Client: An aspartate sits on a strand in the middle of this site, close to exposed hydrophobic side chains. The target is ribosome-binding factor A from Mycoplasmatota: MSKIKTLRLEATIHKLLSQAISTEINNSLIKTSVITAIKLSDDKSVAKIYIDCLIPNNIAKTLQAYKDATGVFRHVLSKHLTIRRIPQLVFYYDDSISKGAKIDQILAEIKQEKKENHE

The starting nanobody is: QVKLEESGGGSVQAGGSLRLSCAASGHIFSILGAGWFRQVPGKEREGVARILSANGLTWYADSVRDRFTISQDNAKNTVYLQMNSLKLEDTAIYYCTLRIPGFGYDSSGGDVWGQGTQVTVSS

Here is the predicted structure of the unmutated complex.
């Protein structure tokens, strides 16, 4: 499958799962989270689902809630996708905002050190 | 490529109000959510307020709850932070961020950060 077809399938999966959260899921941990990215494996057997929580410190419980809801998510995919086999869903925390905040703190500390050295 | 521009910062006396704006420009296909973070030099950047675009649910840090309000105007691709009853400890550089879907990334979605706007609260 081409990279373009893979990206289109990832976008479709993202849309379908995000819509399922809106319409078919009543779990408050899932409702206060967002799917930020989908990464399919090369053979399309696994879909890595990256999520973040609106409420800090809920990520472990939220990941477990997604795992427990796998059947609902796979059912939604099977109804709307035309692929031969629905990929295994594996859920991960998207820590990019946390990493971004730490990187900017390091840069701010470097600027503060330079300012102090010039004074 | 999406760019963010914060505005509305400045100096205000304690008890006053400011409204921060964060305008997104560029090719914006989908926005998953937005947030405001703040940083005092030498300290960790801390979350202030976040909003999920799909359902409008919000989160606020305890230190700003009931004083700050995050909102978004999808027609203008703009996110706001209304800051009321400002305190000396609210003095910081305020950054906005947008969550954009990151298809094809190895481990994370796309995040866009603004350059920051200074808010200074004096007594």
């Amino acid at each position: 499958m081409s990279k373009i077809k893979t990206l289109r399938l990832e976008a479709t999966i993202h849309k379908l799962l995000s819509q399922a959260i809106s319409t078919e899921i009543n779990n408050s941990l899932i409702k206060t989270s967002v799917i930020t990215a989908i990464k399919l494996s090369d053979d399309k057997s696994v879909a890595k689902i990256y999520i973040d929580c609106l409420i800090p410190n809920n990520i472990a419980k939220t990941l477990q809630a997604y795992k427990d809801a796998t059947g609902v998510f796979r059912h939604v995919l099977s109804k709307h996708l035309t692929i031969r086999r629905i990929p295994q869903l594996v859920f991960y925390y998207d820590d990019s905002i946390s990493k971004g905040a730490k990187i900017d703190q390091i840069l701010a500390e470097i600027k503060q050190e330079k300012k102090e050295n010039h004074e | 490529q999406v760019k963010l521009e914060e505005s509305g910062g400045g100096s205000v006396q304690a008890g006053g109000s400011l409204r921060l704006s964060c305008a997104a420009s560029g090719h914006i296909f989908s926005i998953l959510g937005a947030g405001w973070f703040r940083q005092v030099p030498g300290k960790e950047r801390e979350g202030v307020a976040r909003i999920l675009s799909a359902n409008g649910l919000t989160w606020y840090a305890d230190s700003v709850r009931d004083r700050f309000t995050i909102s978004q105007d999808n027609a203008k691709n703009t996110v706001y932070l209304q800051m009321n009853s400002l305190k000396l400890e609210d003095t910081a550089i305020y950054y906005c961020t947008l969550r954009i879907p990151g298809f094809g990334y190895d481990s994370s979605g796309g995040d866009v950060w603004g350059q920051g706007t200074q808010v200074t609260v004096s007594s």

How does it engage that aspartate?

Consultant: Numbering sequentially along each chain, binder R50 and R99 both form salt bridges with target D52. All structures and outcomes here are predictions, with no binding measurements behind them.

Client: What do L52F, F103Y and S107K do to this starting template?

Consultant: In CDR2, L52 rests on target T32, S33, V34 and L54. In CDR3, F103 meets target A11 and H14, and S107 meets target Y50. The variant is far less likely to bind, by the model. No reliable pose emerges; the added bulk may crowd the interface.

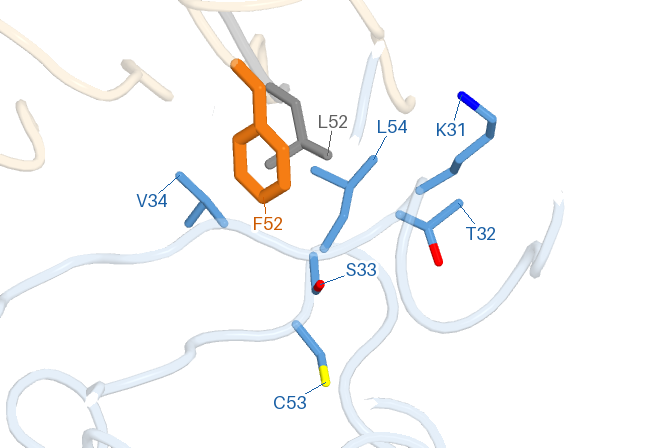
L52F near target T32, V34 and L54, with the old side chain gray, the new orange and target residues blue. Dashes in these pictures mark polar contacts in a single prediction; some don't hold up in repeat predictions, and the text doesn't count them.

Client: And T58S, R99T and G102D?

Consultant: T58 grazes target L54. R99 contacts target T36 and I97 and pairs with D52 and D94, while G102 hydrogen-bonds to target T36, backbone to backbone. Predicted affinity hardly changes, so the template stays. D102 keeps that bond, but S58 and T99 contribute little contact. Both arginines' salt bridges disappear, suggesting they are dispensable.

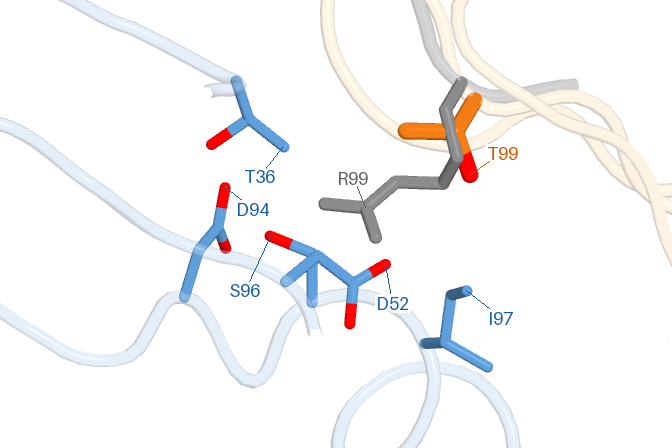
R99T near target T36, D52 and D94.

Client: What about R99F with G109Y?

Consultant: Besides R99's salt bridges, this involves G109, whose backbone hydrogen-bonds to target D94. The variant is expected to be a much weaker binder. It has no dependable pose, perhaps because two new rings overfill the space around CDR3.

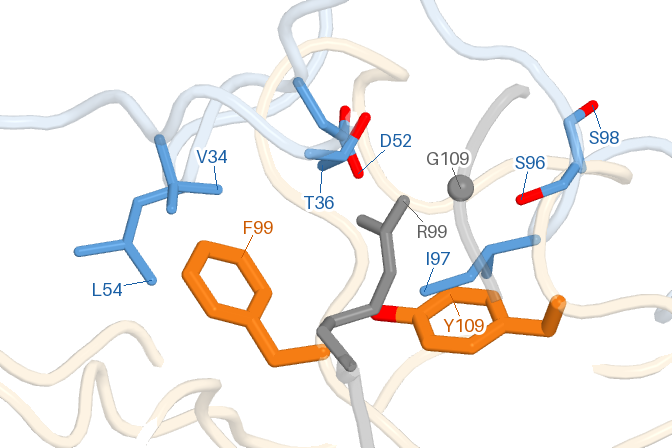
R99F and G109Y near target T36, D52 and I97.

Client: How do S30E, L57K and F103L fare?

Consultant: S30 has no steady contact, L57 brushes target K31, T32 and L54, and F103 lies against target A11 and H14. This variant comes out ahead in the prediction and becomes the template. E30 stays free, K57 rests on target K31, and L103 settles against target A37, K39 and Y50. Leucine may suit that strand surface, though the edits share the credit.

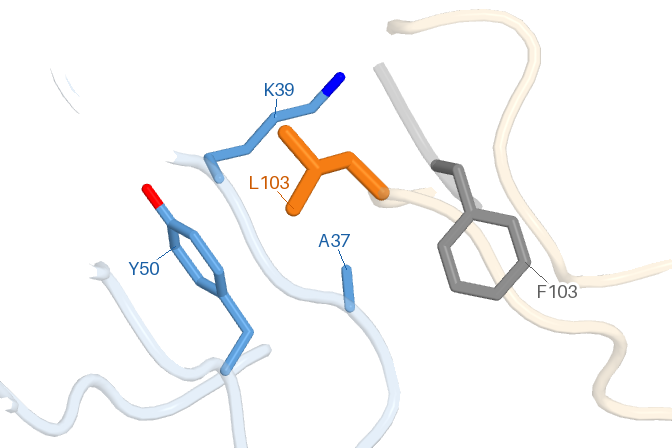
F103L near target A37, K39 and Y50.

Client: What follows from N55S and L103F?

Consultant: N55 hydrogen-bonds to the backbone of target K31, and L103 occupies that strand patch. Together the edits are expected to reduce affinity, and neither is kept. S55 loses the bond and F103 only skims target L7. Serine may be too short, or the ring a poor fit.

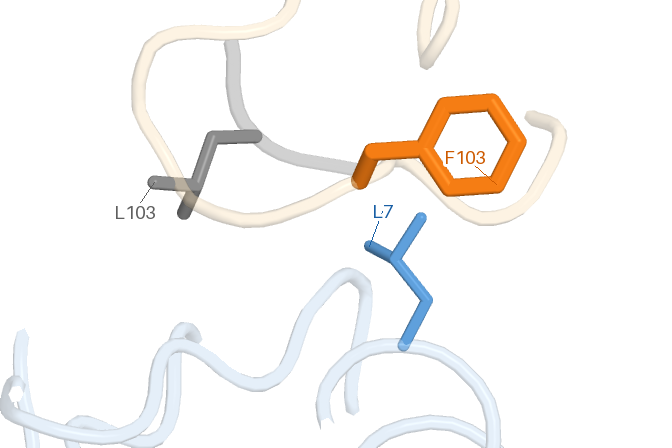
L103F near target L7.

Client: And R50N, I51T and P101Q?

Consultant: In CDR2, R50 pairs with target D52 and hydrogen-bonds to the C53 backbone, while I51 grazes target L54. P101 lies on target H14. The variant is predicted to bind far worse, with no trustworthy pose. Asparagine may lack arginine's reach, and threonine may disturb the nanobody's own packing.

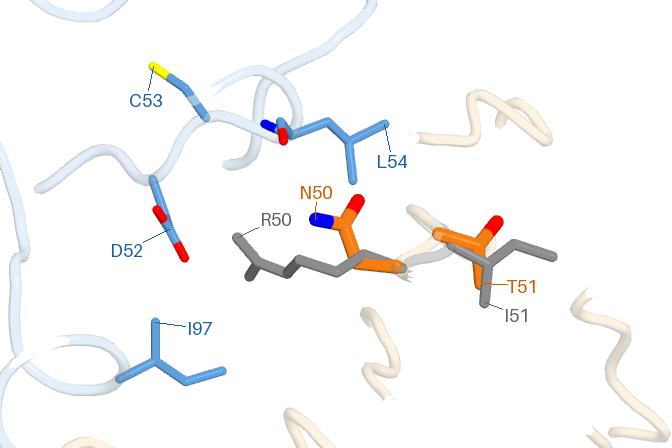
R50N and I51T near target D52, C53 and L54.

Client: What about G33M with D111L?

Consultant: G33 in CDR1 has no steady contact. D111 in CDR3 hydrogen-bonds to target S96 and the I97 backbone, and leans on I97. The pair is expected to enhance affinity, and both join the template. M33 reaches target V34, D52, C53 and L54, while L111 covers target S96 and I97. Burying more hydrophobic surface probably outweighs the lost polar contacts, including binder R45's salt bridge to target D104.

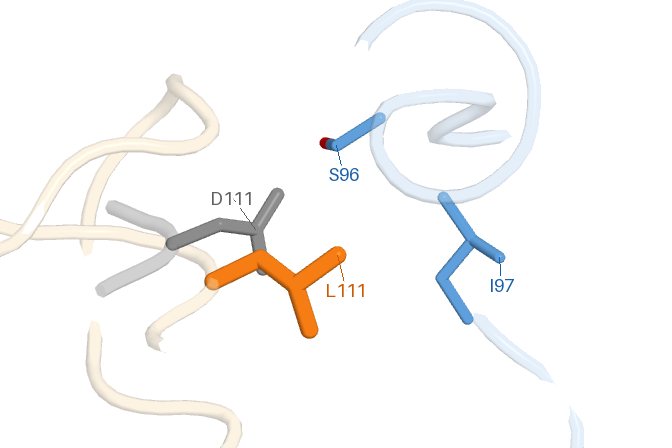
D111L near target S96 and I97.

Client: How about R50Q and L111M?

Consultant: R50 holds target D52 and C53, and L111 sits on target S96 and I97. This variant comes out behind in the prediction and is set aside. The pose shifts, Q50 makes only glancing contacts, and M111 makes no steady ones. Binder W113 also leaves target I97, so the edits may loosen anchors on both strand and helix.

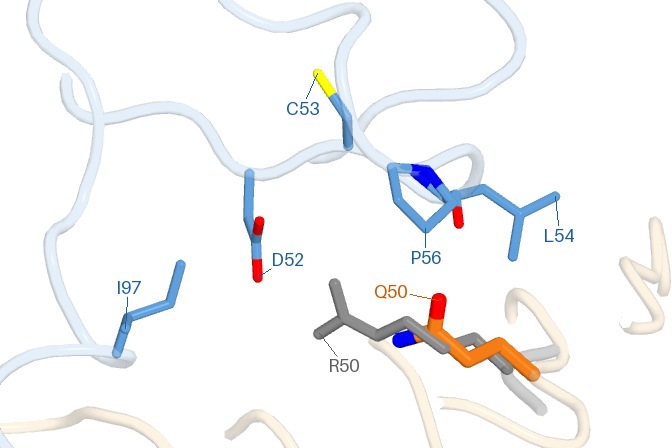
R50Q near target D52, C53 and L54.

Client: And T58I, R99Y and L111Y?

Consultant: T58 brushes target L54, R99 bridges target D52 and D94, and L111 covers target I97. A much weaker binder is expected. In a different pose, I58 is free, Y99 lies on target V34 and L54, and Y111 hydrogen-bonds to target D52. The original arrangement may not accommodate both rings.

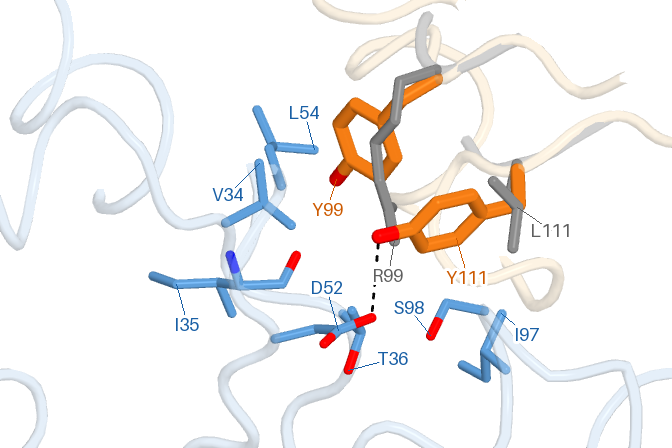
R99Y and L111Y near target V34, D52 and I97.

Client: What happens with R50L, R99L and L111F?

Consultant: These replace both partners of target D52 and the leucine on target I97. The variant falls far behind in the prediction. It docks differently, with L50 on target L54, L99 on H14, and F111 on T36 and I97. Hydrophobic replacements plausibly leave the target's acidic center without polar partners.

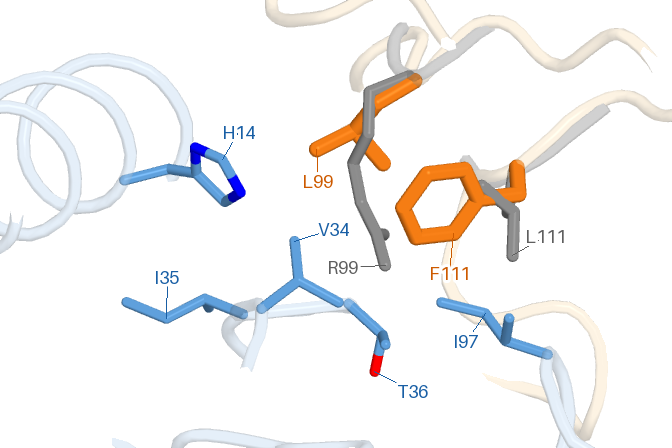
R99L and L111F near target H14, T36 and I97.

Client: And R50I, R99K and L111W?

Consultant: The same two arginines at target D52 change, along with the leucine on target I97. By the model, binding is much less likely, and no convincing pose forms. Lysine keeps a positive charge, but that apparently cannot offset the other changes.

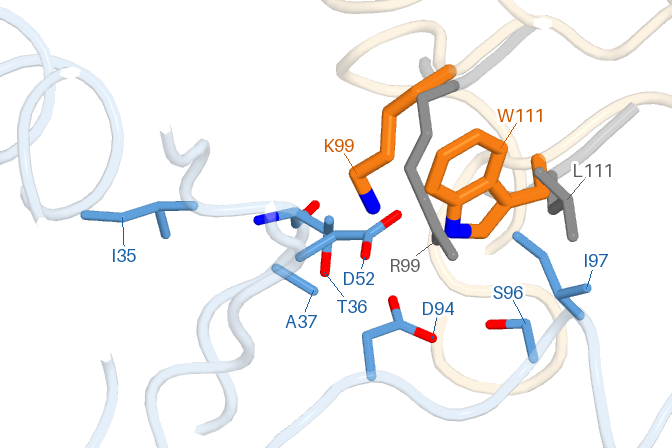
R99K and L111W near target T36, D52 and D94.

Client: What about L103Y with L111Y?

Consultant: L103 contacts target A37, K39 and Y50, and L111 contacts target S96 and I97. The prediction is about level, leaving the template in place. Y103 makes only light contacts. Y111 stays on target I97 and hydrogen-bonds to D52, perhaps compensating as both arginines lose their salt bridges to that aspartate.

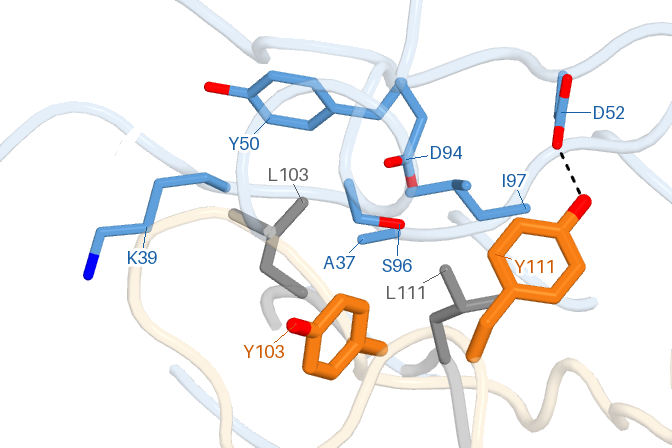
L103Y and L111Y near target Y50, D52 and I97.

Client: How do K57F, T58P and L103S compare?

Consultant: K57 now rests on target T32, T58 grazes target L54, and L103 covers the patch around target Y50. Expected affinity is much the same, and nothing carries forward. All three new residues make marginal contacts, and N55 loses its bond to target K31. The contacts don't explain the tie, which cautions against treating L103 or N55 as essential.

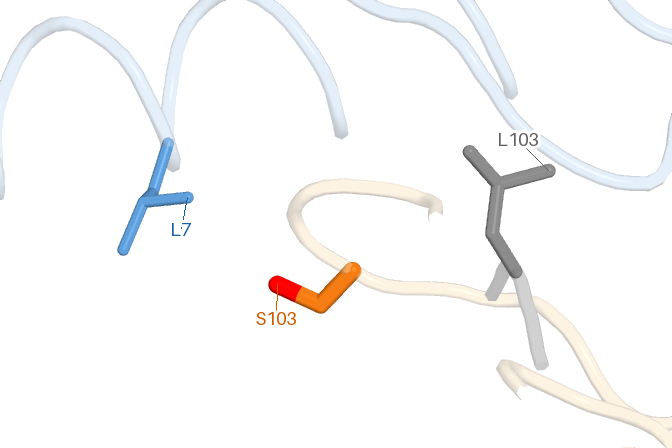
L103S near target L7.

Client: And L52Q, K57L and R99H?

Consultant: L52 lies on target T32 and L54, K57 on T32, and R99 pairs with target D52 and D94. The variant is predicted to bind about as well, so the template stands. The pose shifts and L57 makes little contact. Q52 hydrogen-bonds to the target backbone at K31 and S33, and H99 to target D52, possibly balancing the lost salt bridges.

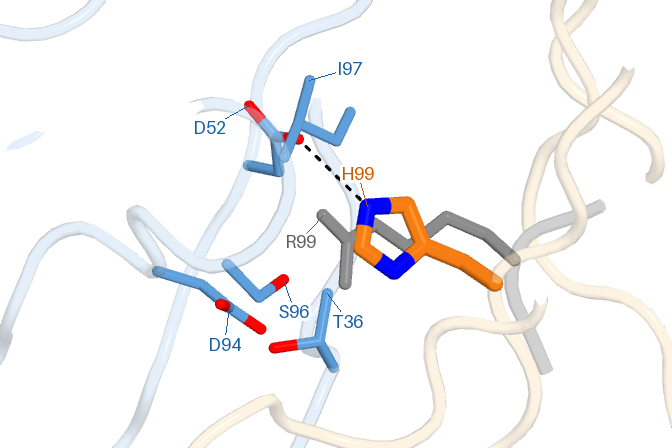
R99H near target T36, D52 and D94.

Client: What about L52Q with P101Q?

Consultant: L52 contacts target T32 and L54, and P101 contacts target H14. Neither a stronger nor a weaker binder is expected, and the template is unchanged. Q52 makes the same backbone bonds and Q101 stays on target H14. The pose shifts and G102 loses its bond to target T36, so gains and losses may cancel.

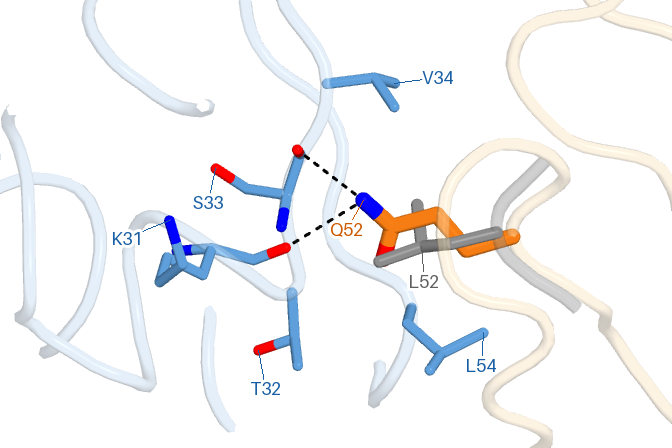
L52Q near target K31, S33 and L54.

Client: Which design is best overall?

Consultant: The template carrying S30E, G33M, L57K, F103L and D111L. It is predicted to bind far better than the start, with a confidently modelled interface: QVKLEESGGGSVQAGGSLRLSCAASGHIFEILMAGWFRQVPGKEREGVARILSANGKTWYADSVRDRFTISQDNAKNTVYLQMNSLKLEDTAIYYCTLRIPGLGYDSSGGLVWGQGTQVTVSS

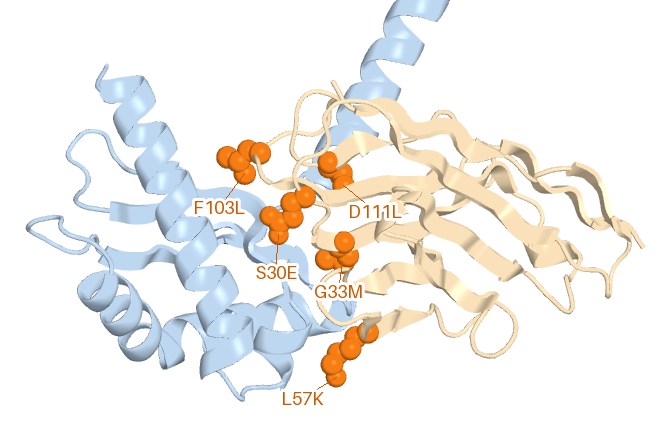
The final complex, target pale blue and binder pale orange, with side chains changed from the start as orange spheres.

Client: So what does this target want from a binder?

Consultant: The predictions favor hydrophobic cover around a polar center. Binder M33 covers target V34 and L54, with W59 alongside on L54, I55 and P56. Binder L111, F37 and W113 gather on target I97. Methionine at 33 and leucine at 111 improve the prediction together, so neither earns sole credit.

At target D52, they favor keeping binder R50, which also holds the C53 backbone. Every variant replacing it falls behind, although always with other edits. Binder position 99 tolerates arginine, threonine or histidine, so polar partners may matter more than any particular salt bridge.

At the edges, leucine at binder 103 suits target A37, K39 and Y50 without being indispensable, and binder 52 accepts leucine or glutamine. The predictions argue against combinations that put phenylalanine, tyrosine or leucine at 99, remove R50, or add several bulky side chains around the center.